User: A phenylalanine in a target loop lies against both helices of my minibinder. The target is the putative C-type lectin protein FPV008/FPV253 from Fowlpox virus.

Target sequence: MPILLKKQVSEVSCYAITVLGILCLILFTILVVVTCKWYYAFPYFSKVCPDEWIGYNSKCYYFTINETNWNDSKKLCDVMDSSLIRFDNIETLNFVSRYGKGSYWIDINQNRKIPGINFSLYYEQGVNDICLLFDTSNIIEMSCIFHERTICVKEDRYTHWYTEYMR

Starting binder: SKKMMIEMLMKELKDIRDGFKFMAIMNFKMLKEAKDNDDDDEDDEAIERINEYIRIVEEIQRDMNALKEELERQ

Backbone model:
Amino acid sequence: MPILLKKQVSEVSCYAITVLGILCLILFTILVVVTCKWYYAFPYFSKVCPDEWIGYNSKCYYFTINETNWNDSKKLCDVMDSSLIRFDNIETLNFVSRYGKGSYWIDINQNRKIPGINFSLYYEQGVNDICLLFDTSNIIEMSCIFHERTICVKEDRYTHWYTEYMR
Amino acid sequence: SKKMMIEMLMKELKDIRDGFKFMAIMNFKMLKEAKDNDDDDEDDEAIERINEYIRIVEEIQRDMNALKEELERQ
Repeated sequence: MPILLKKQVSEVSCYAITVLGILCLILFTILVVVTCKWYYAFPYFSKVCPDEWIGYNSKCYYFTINETNWNDSKKLCDVMDSSLIRFDNIETLNFVSRYGKGSYWIDINQNRKIPGINFSLYYEQGVNDICLLFDTSNIIEMSCIFHERTICVKEDRYTHWYTEYMR
Repeated sequence: SKKMMIEMLMKELKDIRDGFKFMAIMNFKMLKEAKDNDDDDEDDEAIERINEYIRIVEEIQRDMNALKEELERQ
């Protein structure tokens, strides 16, 4: 009787230890998976924009130091997965006026509703293509071949994450 | 030093280039204002001046680019 009971208790204890060991491994694996999903799904708190980019109103802005022509400015922004700045509202204009010093190339789209600006229908057959330049607080017409600084714009990481995962 | 002399020349060329840029901008602005007034005769001579300033800016920019390449070799 005692020997048989001791053997049953020993077998049950071994089974219990084995089952608990397996459960611990399963729970640890689940914890690792949940932690990894949380880390990759959750936006990075310290920066919503890359280094050297300036965050404003859900967008990141890159103000170049180097000057280039308008076409190369547009290519530069494309290489950085961004676009050349457009002034679609007064708030963007005011932001650039405060932070940007000097002249910068801008992009233009159809139905331009830039505050206080009507684009000229001026045609320059004897002059290179005409592009738009932002100078402190004014938008001026300029030859596209001149060299000026660039402002690149893209969505910040939080807005990109929200669009990608919460839509 | 050769590096310092190149840097000084580039700075001076930039200032001259920016002067001709300014002249092109001002002449463009004046031509646009003349068109808006109806009574002003447009002048092919004004357009020719603007084109000359642009050509000068292009020349200076080429020289600055060449100096920049030389500076990188130093």

How do they meet?

Model: That residue is target F146, contacted by K21 and A24 on binder helix 1 and by I54 and V57 on helix 2. Further along helix 1, F28, L31 and K35 gather around target Y122. Binder R17, K21 and K32 form salt bridges with target E67, E148 and E141, respectively. All structures and binding outcomes here are computational estimates, not measurements. Each variant is built on the best design so far, the template, and compared with it.

User: What does I25A+D44E+I47F do?

Model: It is predicted to diminish binding. Alanine shortens the helix 1 side chain that rests on target M142, while D44 and I47 on binder helix 2 have no stable target contacts to lose. The variant cannot be placed reliably, so the cause stays open.

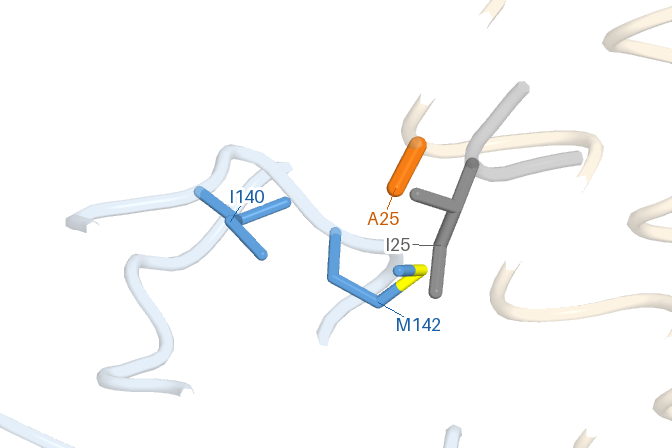
Binder mutation I25A, with the old side chain in gray, the new one in orange, and target I140 and M142 in blue. Each close-up shows one of several predicted models, with close polar atoms joined by dashes; some don't hold up in repeat predictions, and the text doesn't count them.

User: And K35A+N51K?

Model: Predicted affinity falls. In the template, binder K35 lies against target Y122, and binder N51 hydrogen-bonds to the backbone of target G126. Both contacts may be lost, though the new arrangement is uncertain.

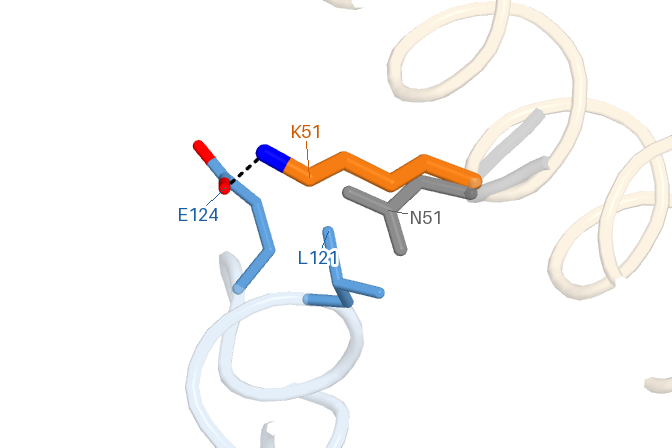
N51K with target L121 and E124, the old binder overlaid on the new pose.

User: How about A24V+Q61L?

Model: Predicted binding is reduced. Valine adds bulk beside target F146, and leucine removes a polar amide beside target H147. Without a dependable model of the complex, this pair alone cannot show which matters.

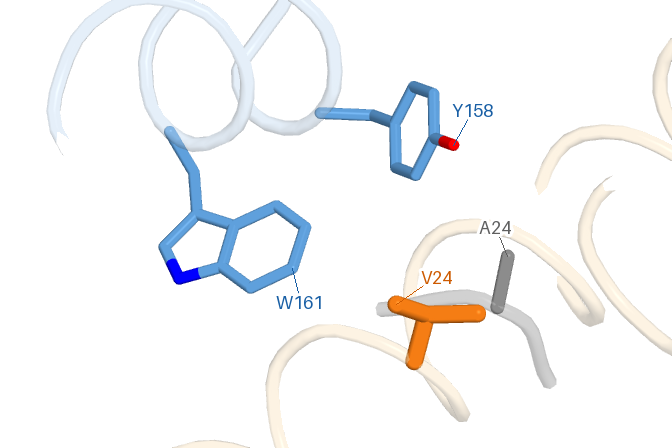
A24V with target Y158 and W161, the old binder superimposed on the new pose.

User: What happens with F28W+K35I+I54H?

Model: Predicted affinity is far lower. In the template, F28 contacts target Y122 and I130, K35 also meets Y122, and I54 sits against target S143, I145 and F146. A larger ring, a lost charge and a polar histidine could disturb both patches, but no clear binding geometry emerges.

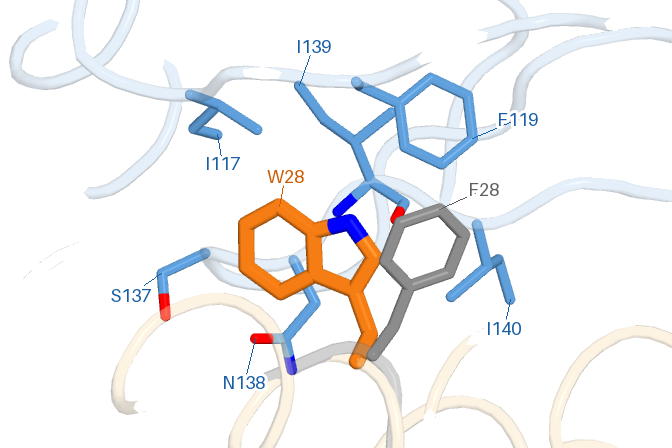
F28W with target residues including I117, F119 and I140, the old binder overlaid on the new pose.

User: What about I47F+I54D?

Model: The pair is predicted to be harmful. Binder I47 has no consistent partner, whereas aspartate at 54 puts a charge where isoleucine meets hydrophobic target I145 and F146. That may be costly in this template, although the variant's placement is unresolved.

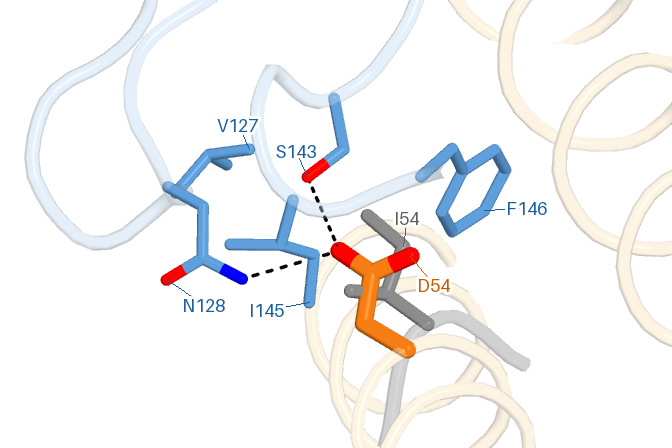
I54D with target V127, N128, S143, I145 and F146.

User: And Q61L alone?

Model: Predicted affinity is lower. Glutamine lies against target H147, and with leucine the binder has no well-defined position. This suggests that glutamine suits the starting arrangement, and that Q61L could account for the A24V+Q61L result. The starting design remains the template.

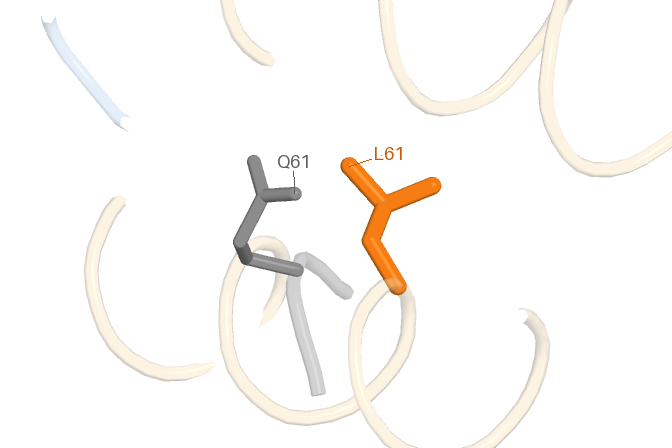
Q61L, with the old binder overlaid on the new pose and no target residue near enough to draw.

User: What does A24V+D43A do?

Model: It is predicted to boost binding and becomes the template. Valine keeps alanine's contact with target F146, plausibly offering the ring more hydrophobic surface. Position 43 has no lasting target contact either way, but alanine favors helices, so either mutation may contribute. Binder L31, K35 and I47 now reach target E124, while binder K32 loses its salt bridge to E141 and binder I54 leaves I145.

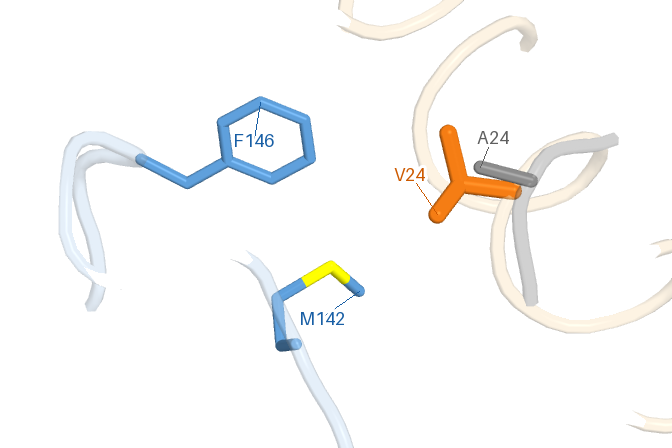
A24V with target M142 and F146.

User: How does K32R fare?

Model: Predicted affinity rises slightly, and the mutation is kept. The lysine only grazes target S120, whereas arginine rests on target G116 and restores the salt bridge to E141, probably through its longer reach. Binder F28, K35 and I47 gain contacts with target E141, L121 and Q125, respectively, as those with E124 disappear.

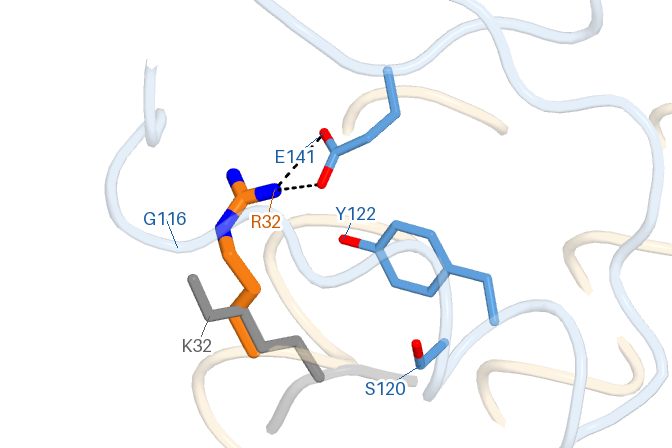
K32R with target G116, S120, Y122 and E141.

User: And F28Y+K35T?

Model: This variant is predicted to diminish binding. Tyrosine keeps target I130 and E141 but trades Y122 for M142. Threonine still meets target L121 and adds a hydrogen bond to Q125. Losing the aromatic pairing or the lysine's charge may outweigh that bond.

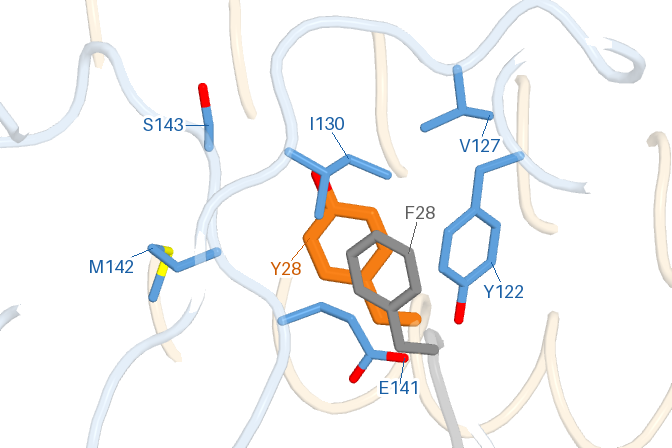
F28Y with target residues including Y122, I130, E141 and M142.

User: What about K21Y+F28R?

Model: Predicted affinity falls sharply. Binder K21 lies along target F146, hydrogen-bonds to the H147 backbone and pairs with E148, a salt bridge tyrosine cannot make. Arginine at 28 brings a charge to where a ring meets target Y122 and I130. Either could hurt, but the new contacts cannot be trusted.

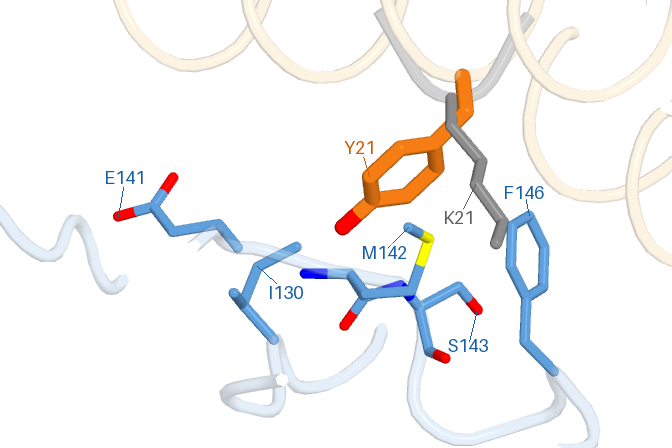
K21Y with target residues including M142, S143 and F146, the old binder superimposed on the new pose.

User: What comes of R32K+I54S?

Model: Predicted binding is reduced, so the template stands. Lysine gives up target G116 and E141 and just brushes Y122. Serine keeps target F146 but loses S143. Since arginine's earlier advantage is slight, serine probably shares the cost.

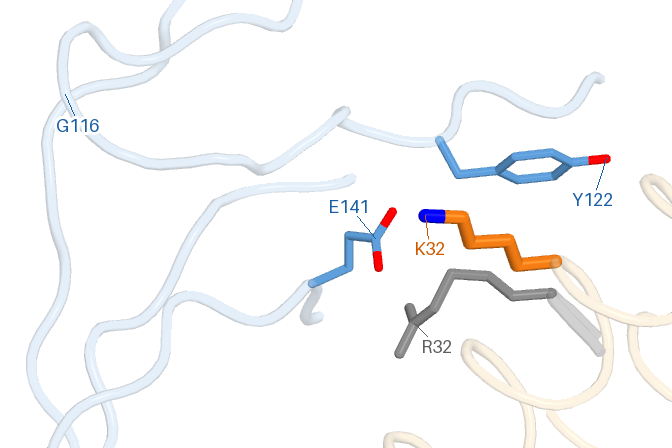
R32K with target G116, Y122 and E141.

User: And I25A+I54D+Q61L?

Model: Predicted binding is improved, making this the template. The binder shifts on the target. A25 only skims target I140, E141 and M142, where isoleucine sat against I140 and M142, and binder V24 and F28 now reach M142. D54 trades target F146 for I145 and hydrogen-bonds to S143, while L61 stays on target H147. Binder R17 moves from target E67 to F146, binder K21 loses its backbone hydrogen bond, and F28 leaves target Y122.

Each mutation appears in an earlier losing variant, so context seems decisive. Perhaps the smaller residue at 25 lets the binder settle where aspartate finds a polar partner, but the template also differs and no mutation is isolated here.

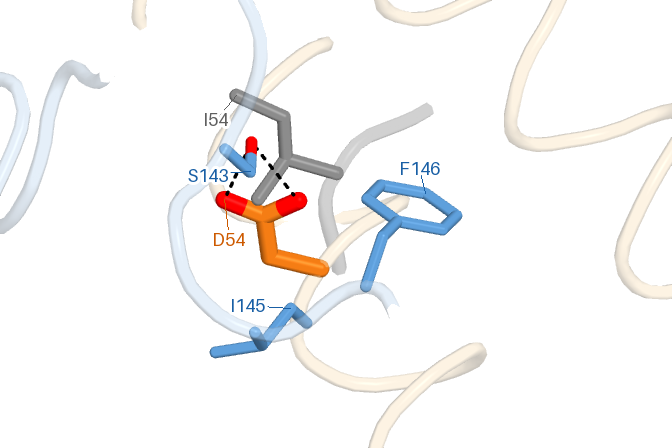
I54D with target S143, I145 and F146.

User: How about R17L+I47F?

Model: The pair is predicted to be slightly helpful and is carried forward. Leucine has only a glancing contact with target F146, where arginine lay against it. Position 47 exchanges target G126 and V127 for I130, a plausible hydrophobic partner for its new ring. Binder K14 gains a salt bridge to target E67, and binder L31 and K35 meet target Y123 and Y122, though binder N51 loses its bond to G126. Neither mutation can take sole credit.

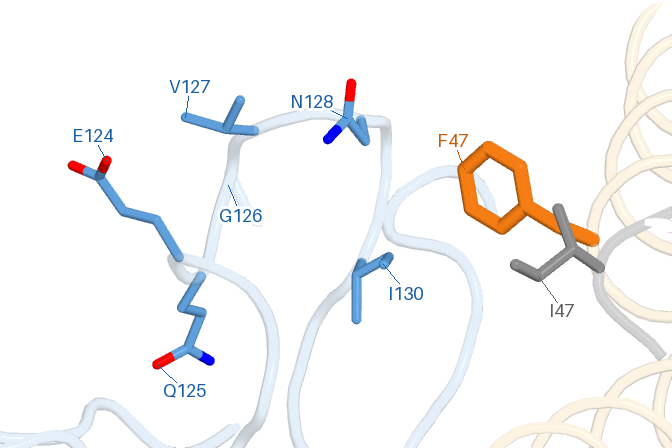
I47F with target residues including G126, V127 and I130.

User: What does L31Y+V57I do?

Model: Predicted affinity is lower, and neither mutation is kept. Tyrosine retains target Y123 and adds Y122, while isoleucine meets target I145 and F146 just as valine does. The contacts do not explain the loss.

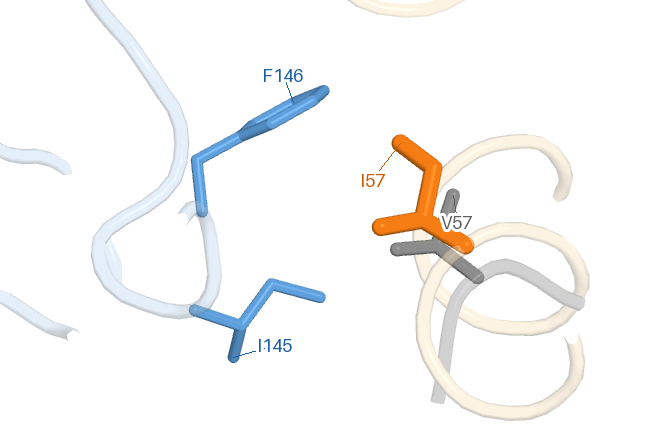
V57I with target I145 and F146.

User: Which design is best overall?

Model: The template carrying R17L+A24V+I25A+K32R+D43A+I47F+I54D+Q61L. Its predicted affinity is far higher than the starting design's, and its interface is modelled with confidence.

Final binder: SKKMMIEMLMKELKDILDGFKFMVAMNFKMLREAKDNDDDDEADEAFERINEYDRIVEEILRDMNALKEELERQ

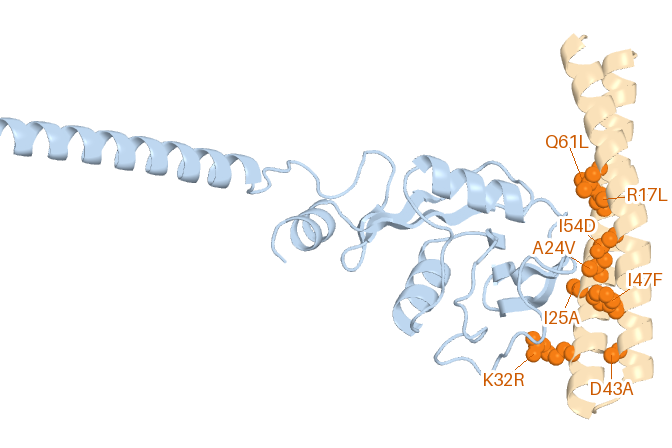
The whole final complex, with the target pale blue, the binder pale orange, and side chains that differ from the start as orange spheres.

User: So what does this target want from a binder?

Model: The predictions favor a hydrophobic center, with valines at binder positions 24 and 57 against target F146, and phenylalanines at 28 and 47 against target I130. Around it they favor positive side chains, with binder K14, K21 and R32 pairing with target E67, E148 and E141. Binder L31 and K35 cover target Y123 and Y122.

They also favor a small A25, a D54 that hydrogen-bonds to target S143, and an L61 on target H147, but only as a set in the shifted arrangement, so these should not be assumed to transfer singly. They argue against replacing binder F28, K21 or K35, or enlarging 31 and 57 together, although those warnings all come from variants with several mutations.